# Reading an antibody interface on a cyanobacterial DUF6883 protein

The target is a DUF6883 domain-containing protein from Cyanophyceae, and the binder is an antibody Fv. Every structure and outcome here is computed rather than measured.

Target sequence: MKLKEIVSDLFIDPRKLAEYALNSDNPAGSDKAIIFQRRLGFDRENYELLLAQISAKTLDAEAILGLNDKHGQRYTVDLEIVGTQGQQEIVRTGWIVEPGSNVARLVTLFVRR

Starting design: VH: QVQLQESGPGLVKPSETLSLTCTVSGFSLTDYDNHWVRQAPGKGLEWLGVINRLGTTSYNTPFTSRLTISVDTSKNQFSLKLSSVTAADTAVYYCARSDQMVFGHWGQGTLVTVSS VL: EIVLTQSPDFQSVTPKEKVTITCRASQSVESLLHWYQQKPDQSPKLLIKHASTLMSGIPSRFSGSGSGTDFTLTINSLEAEDAATYYCQQVDQYPLTFGQGTKLEIK

Folding the sequences together gives this model.
């Protein structure tokens, strides 16, 4: 089942993506940020290229049902992402759809291997 | 209410520096990525460069030595400086805002003529 | 650098006809391609994002298709106001690039 059959829109906080997920100096996510830079060439200085691909690809991708609780229904979406030098990796993205919402909010991402 | 408006001299002499300012309203420059695009008379669109919401710039290859894009968040402005201009730099210059690389909002454009 | 080649350069078209414009990329841009309409003395207007997503307020006679290297903009029943120049743009890699443009004229 594709994510677009579940939600109509995505929400990605681009500042939190750039400052936390792609910032290798931030201890809270530095291992993921190092792998993004090493394998795909993304960091906080060019994060807009990664953001553009996630925004373009996620609604048409297969969604894997995850945990559901009072905060909402979670989904995992694996995306083929092209790096700054043409590298290709699978990026696993995690989403939450809050009760009554038709918007999926990005909560996690990392390069899958 | 999102608006972008280009301003600057319409005439620049060869070898001098072309200076343009884009004044924005209805959004913060720290929330979006902001671009310059130009179009020579009767020609197609040419992307010049971007300043992202973190202040990092990327420039089109032919312009890397001549182009500077900068931002002044306190004035809601971002700017273009293009040095050593020639007649080939005569164009309509647009500023544009992108979010997730979707260019949804453009200025009206300003013609800059490079002539002696 | 990714080169976008549009076809045709010019087309003269009768109202109510279907119009097809193509854009070919020199390497895959996947779905990171946009379409614009530009009328004389106006800024470009975004019609379609991500190859196929119609922007709000754009008439449904416009559609886009394709992925990878081959993309198509279709105007299903041409209106007189659709006389304009159309551009594709890739946003997959820096430098960002546009196609050379396709000018549509009404007979």
């Amino acid at each position: 089942m594709k994510l677009k059959e579940i939600v109509s829109d995505l929400f990605i906080d681009p500042r939190k993506l750039a400052e936390y997920a792609l910032n290798s100096d931030n201890p809270a996510g530095s291992d993921k940020a190092i792998i993004f830079q090493r394998r795909l060439g993304f960091d906080r200085e060019n994060y807009e290229l990664l953001l553009a691909q996630i925004s373009a690809k996620t609604l048409d991708a297969e969604a894997i049902l995850g945990l559901n609780d009072k905060h909402g229904q979670r989904y995992t979406v694996d995306l083929e992402i092209v790096g700054t030098q043409g590298q290709q990796e699978i990026v696993r993205t995690g989403w939450i759809v809050e009760p009554g919402s038709n918007v999926a909010r990005l909560v996690t991402l990392f390069v899958r291997r | 209410q999102v608006q972008l408006q280009e301003s600057g001299p319409g005439l620049v002499k060869p070898s001098e520096t072309l200076s343009l300012t884009c004044t924005v309203s209805g959004f913060s420059l720290t929330d979006y990525d902001n671009h310059w695009v130009r179009q020579a008379p009767g020609k197609g669109l040419e992307w010049l460069g971007v300043i992202n919401r973190l202040g990092t710039t990327s420039y089109n290859t032919p312009f890397t030595s001549r182009l500077t894009i900068s931002v002044d968040t306190s004035k809601n402005q971002f700017s273009l400086k293009l040095s050593s201009v020639t007649a080939a730099d005569t164009a309509v210059y647009y500023c544009a805002r992108s979010d997730q690389m979707v260019f949804g909002h453009w200025g009206q454009g300003t013609l800059v003529t490079v002539s002696s | 650098e990714i080169v976008l080649t549009q076809s045709p350069d010019f087309q003269s078209v009768t109202p109510k006809e279907k119009v097809t414009i193509t854009c070919r990329a020199s390497q895959s841009v996947e779905s990171l391609l946009h379409w614009y309409q530009q009328k004389p003395d106006q800024s470009p207007k975004l019609l379609i994002k991500h190859a196929s997503t119609l922007m709000s307020g754009i008439p449904s006679r416009f559609s886009g298709s394709g992925s990878g290297t081959d993309f198509t903009l279709t105007i299903n029943s041409l209106e007189a106001e659709d006389a304009a120049t159309y551009y594709c743009q890739q946003v997959d890699q820096y430098p960002l690039t546009f196609g050379q443009g396709t000018k549509l004229e009404i007979k």

Binder residues carry H: or L: for the heavy or light chain, and target residues have no prefix. Numbering is sequential along each chain.

The Fv sits along the target's helical stretch from Y47 to K57. At one end, CDR-H2 hydrogen-bonds to E48 through H:N52 and to Y47 through H:R53, while H:L54 rests on Y47 and H:T56 on E45. Nearby, H:T30 makes a backbone hydrogen bond to R15. H:Q100, H:M101 and L:Y94 cover the middle, and L:L32, L:H50 and L:E30 take the far end, around A56 and K57.

Each candidate is built from and compared with the parent, the best design so far.

## 1. H:L54Q and L:S31W

With H:L54Q and L:S31W, the modelled interaction gets much weaker. In the parent, the CDR-H2 leucine lies against Y47, and the CDR-L1 serine only grazes A56 and K57. The candidate cannot be placed reliably. Lost hydrophobic contact or crowding by tryptophan could be responsible, but the pair does not separate them.

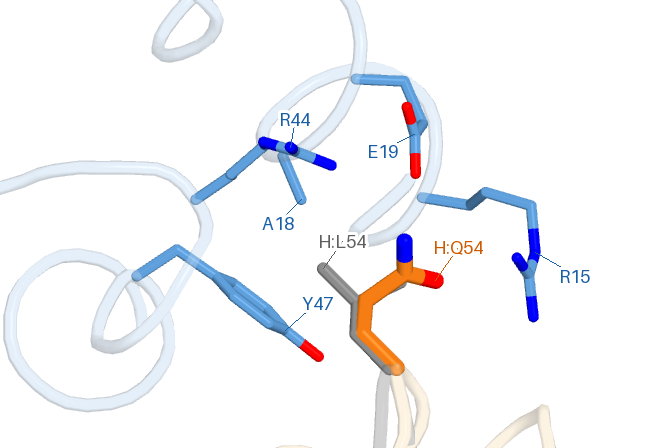
H:L54Q overlaid on the parent near R15, A18, E19, R44 and Y47, with the old side chain gray, the new one orange and target residues blue. Dashes in these pictures mark polar contacts in a single prediction; a bond that most other predictions lack is treated as absent in the text.

## 2. H:R53L

The calculation strongly disfavors H:R53L. This CDR-H2 arginine touches P14 and Y47 and hydrogen-bonds to the latter; with leucine, no dependable binding geometry emerges. This parent may rely on that bond, which a leucine side chain cannot make.

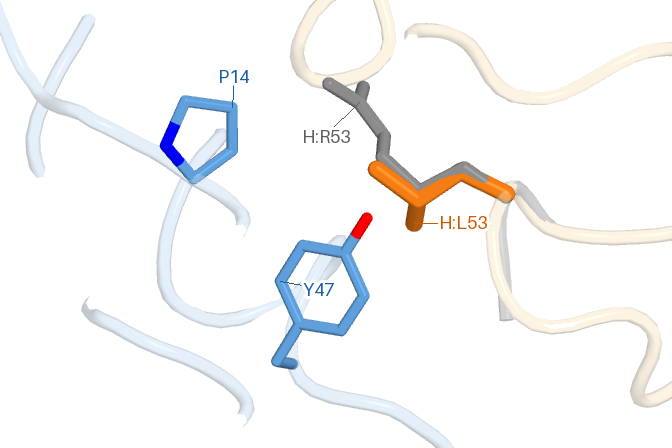
H:R53L overlaid on the parent beside P14 and Y47.

## 3. L:E30F

L:E30F is expected to give a weaker binder. The CDR-L1 glutamate forms a salt bridge with K57 and touches V82, although it lies near the acidic E80. Phenylalanine leans on K57 and E80, but losing the charge pair apparently outweighs any relief from repulsion.

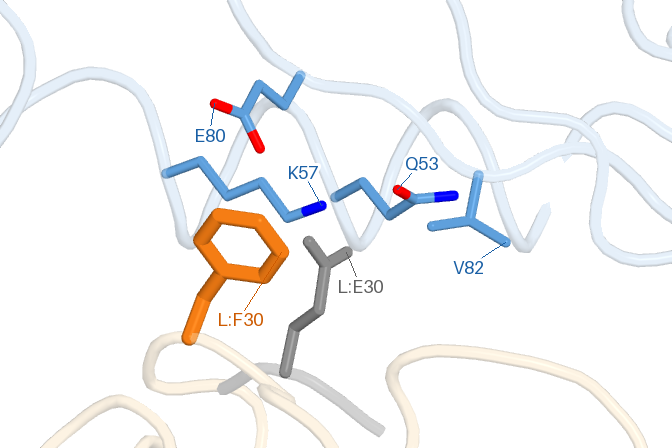
L:E30F with Q53, K57, E80 and V82.

## 4. H:N52Y

H:N52Y makes the Fv far less likely to bind, by the model. The small CDR-H2 asparagine hydrogen-bonds to E48, whereas the tyrosine candidate has no trustworthy pose. Perhaps this parent cannot accommodate the ring while keeping its hold on E48.

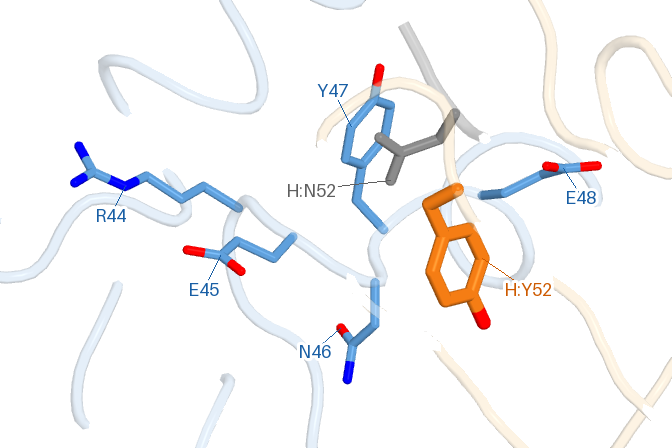
H:N52Y beside target residues R44 through E48.

## 5. L:L32Y

The modelled interaction weakens sharply with L:L32Y. Leucine in CDR-L1 fits against A52, Q53 and A56, where the alanines make a low, nonpolar helix surface. Tyrosine may be too large there, though the candidate's placement is too uncertain to tell.

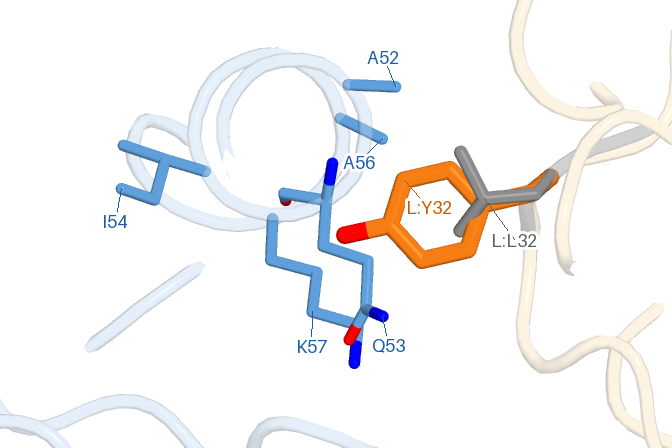
L:L32Y overlaid on the parent near A52, Q53, I54, A56 and K57.

## 6. H:N52R

H:N52R is favored by the calculation and is carried forward. The hydrogen bond to E48 becomes a salt bridge, and arginine also lies along E45, Y47 and E48 and hydrogen-bonds to the E45 backbone. A long, positive side chain seems well matched to this acidic junction of loop and helix. The gain comes despite some lost packing: H:R53 on Y47, L:E30 on K57 and L:L32 on A56.

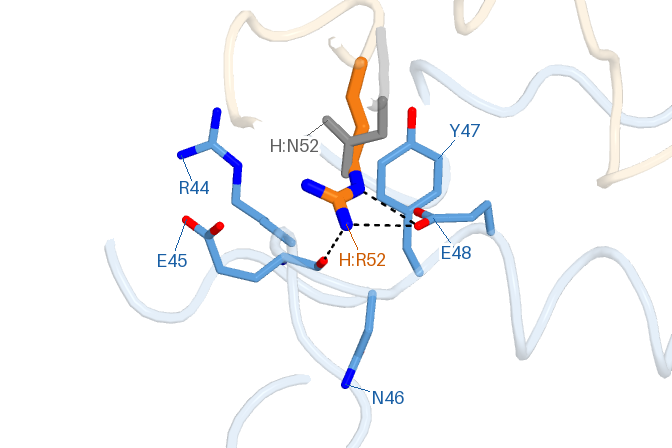
H:N52R with target residues R44 through E48.

## 7. H:Q100I

With H:Q100I, the Fv is expected to be a much stronger binder, and it becomes the parent. Glutamine in CDR-H3 contacts L51 and hydrogen-bonds to S55. Isoleucine gives up that bond and nestles among I12, P14, L51 and A52. All are nonpolar, so covering them with a branched hydrocarbon is plausibly worth more than the polar contact.

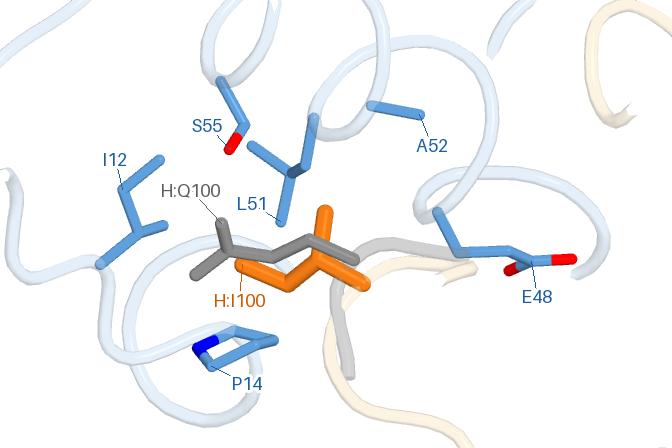
H:Q100I among I12, P14, E48, L51, A52 and S55.

## 8. H:R52E

H:R52E is heavily disfavored by the calculation. The arginine's contacts with E45, Y47 and E48 disappear, and the Fv adopts a different pose in which the glutamate pairs with target R92. Repulsion from E45 and E48 is a likely cause; the new salt bridge does not compensate.

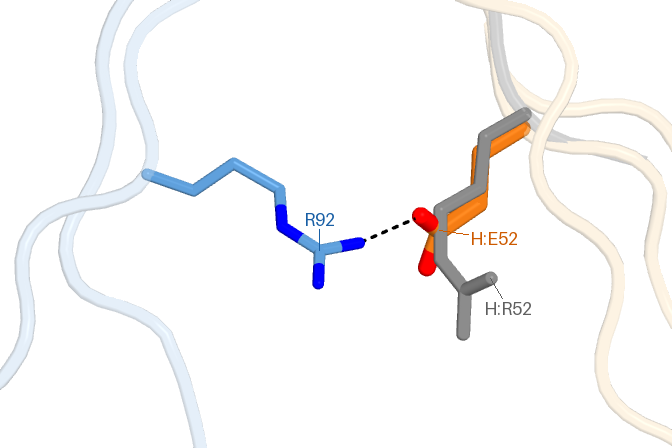
H:R52E with target R92, the parent superimposed on the candidate's pose.

## 9. H:S58Y and L:Y94L

Together, H:S58Y and L:Y94L leave the Fv much less likely to bind, by the model. The CDR-L3 tyrosine hydrogen-bonds to E48 and covers E48 and L49, which leucine scarcely reaches. In CDR-H2, serine only brushes E45 and its replacement finds no consistent partner. H:R52 also loses its packing on E45. Removing L:Y94 looks the likelier cause, but it is not tested alone.

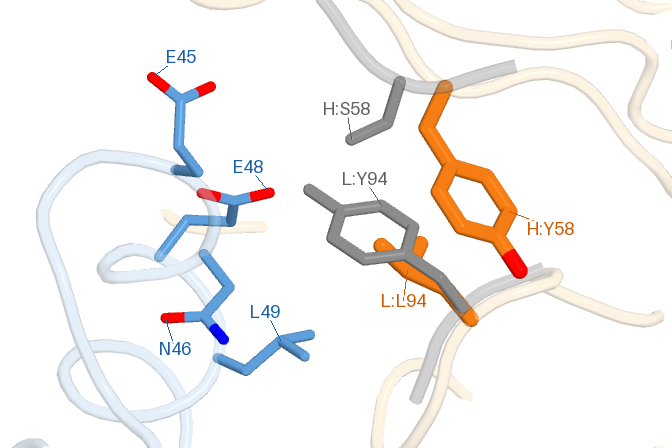
L:Y94L and H:S58Y around E45, N46, E48 and L49.

## 10. H:M101G

After H:M101G, the modelled interaction is far weaker. The CDR-H3 methionine lies across E48 and A52, while glycine makes no lasting contact. Removing the side chain probably leaves a gap in the middle of the interface and may loosen the loop.

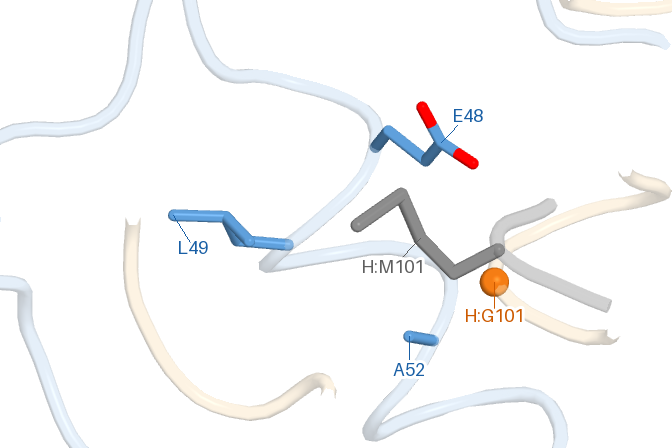
H:M101G facing E48, L49 and A52.

## 11. H:T30Q and H:M101H

The candidate with H:T30Q and H:M101H is expected to be a much weaker binder. CDR-H1 loses its backbone hydrogen bond to R15, and histidine meets E48 and L49 but leaves A52. H:R53 gains a salt bridge to E48, yet L:Y94 loses its hydrogen bond there and H:R52 its packing against E45 and E48. This rearrangement may explain the cost, which cannot be assigned to either mutation.

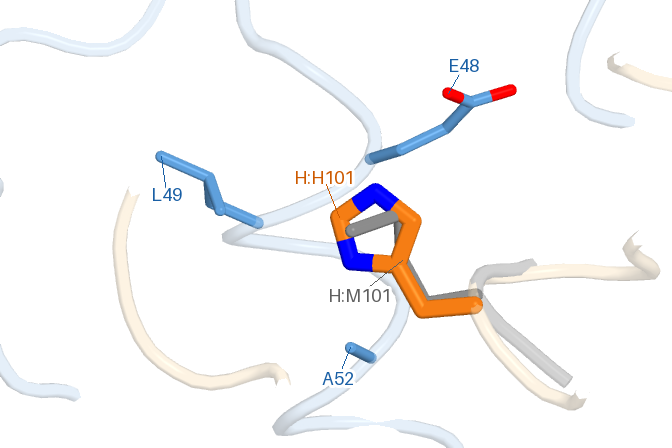
H:M101H facing E48, L49 and A52.

## 12. H:R53I

H:R53I leaves the modelled interaction essentially unchanged, so the parent stays. Here the arginine rests only on P14, without the Y47 hydrogen bond it has in the starting design. Isoleucine touches P14 and R15, and H:L54 picks up A18. In this setting, the charge appears dispensable.

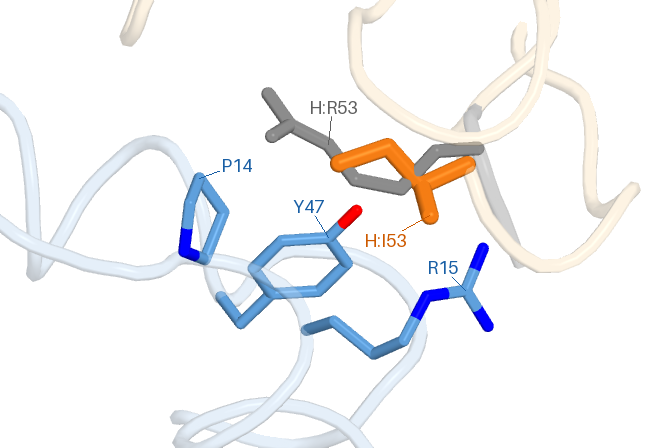
H:R53I beside P14, R15 and Y47.

## 13. L:H50K

By the model, L:H50K is about as likely to bind as the parent, and it is not kept. The CDR-L2 histidine sits against S55 and A56; lysine keeps A56 and hydrogen-bonds to S55. It looks like an even exchange.

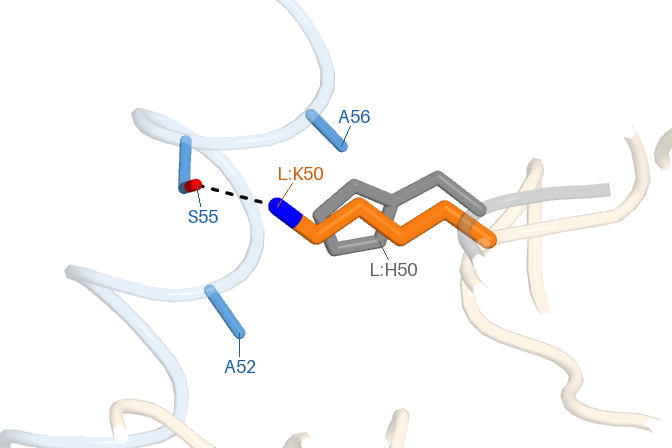
L:H50K near A52, S55 and A56.

## 14. H:R53L and L:D92L

The modelled interaction gets stronger with H:R53L and L:D92L, and both are carried forward. H:L53 adds R15 to the existing P14 contact. In CDR-L3, an aspartate that hardly reaches L49 becomes a leucine resting on Q53, and L:L32 regains A56.

The neutral result for the similar H:R53I suggests that L:D92L contributes, but nothing isolates it. H:R53L is also the mutation strongly disfavored in candidate 2. With H:R52 and H:I100 present, the interface may no longer depend on that arginine.

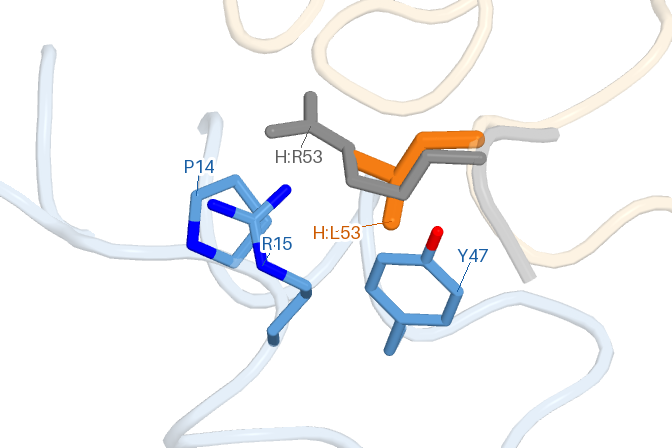
H:R53L beside P14, R15 and Y47.

## 15. L:L32N

The calculation disfavors L:L32N. Asparagine only skims the A52, Q53 and A56 surface that leucine covers, and a new contact between H:L54 and R44 does not make up for it. Taken with L:L32Y, this suggests a preference for a medium-sized nonpolar side chain.

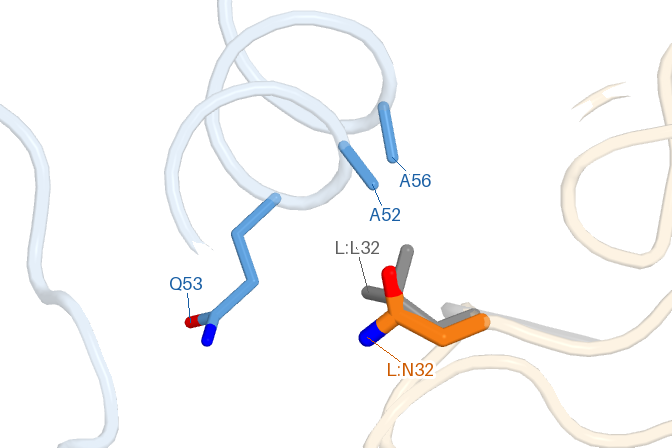
L:L32N opposite A52, Q53 and A56.

## 16. H:T30D and H:R52Y

Combining H:T30D with H:R52Y is expected to give a weaker binder. The backbone bond to R15 survives. Unlike in candidate 4, tyrosine finds a place, keeping the bond to the E45 backbone and the packing on E45, Y47 and E48, but it cannot form the salt bridge. L:Y94 leaves E48 for N46, and the acidic H:D33 comes against E48. Poorer partners for E48 are a plausible explanation, though the two mutations are not separated.

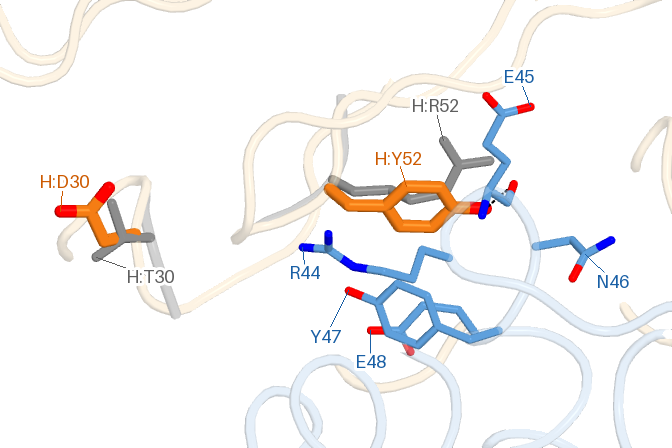
H:R52Y and H:T30D with target residues R44 through E48.

## The final design and what the target wants

Candidate 14 ranks highest. It carries H:R52, H:L53, H:I100 and L:L92, has a confidently predicted interface, and is expected to be a much stronger binder than the start.

Final sequence: VH: QVQLQESGPGLVKPSETLSLTCTVSGFSLTDYDNHWVRQAPGKGLEWLGVIRLLGTTSYNTPFTSRLTISVDTSKNQFSLKLSSVTAADTAVYYCARSDIMVFGHWGQGTLVTVSS VL: EIVLTQSPDFQSVTPKEKVTITCRASQSVESLLHWYQQKPDQSPKLLIKHASTLMSGIPSRFSGSGSGTDFTLTINSLEAEDAATYYCQQVLQYPLTFGQGTKLEIK

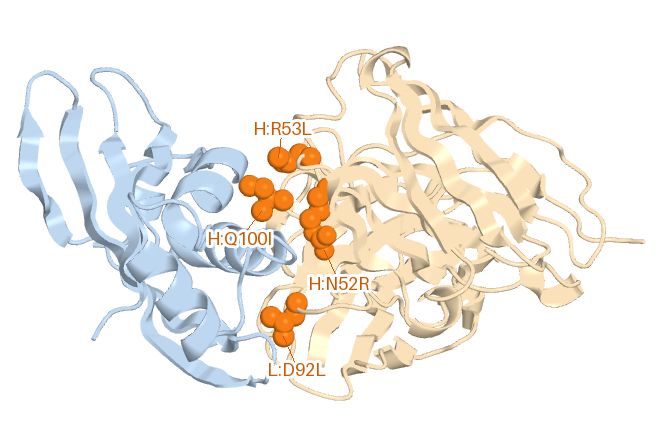
The final complex, with the target pale blue, the binder pale orange and side chains that differ from the start as orange spheres.

The predictions favor a binder that surrounds E48 with complementary partners: a long, positive side chain at H:52, a hydrogen-bonding aromatic at L:94 (inferred from paired mutations) and methionine packing at H:101. Beside this, they favor a branched hydrophobic residue at H:100 for the I12, P14, L51 and A52 patch, leucine at L:32 against the helix, and an acid at L:30 for K57.

There is more latitude at L:50, where histidine and lysine fare alike, and at H:53, which accepts an aliphatic residue in designs carrying H:R52 and H:I100. Leucine at L:92 is favored alongside H:L53. The predictions argue against an acid or tyrosine at H:52, glycine at H:101, a bulky ring or short polar group at L:32, and trading the L:E30 salt bridge for aromatic packing.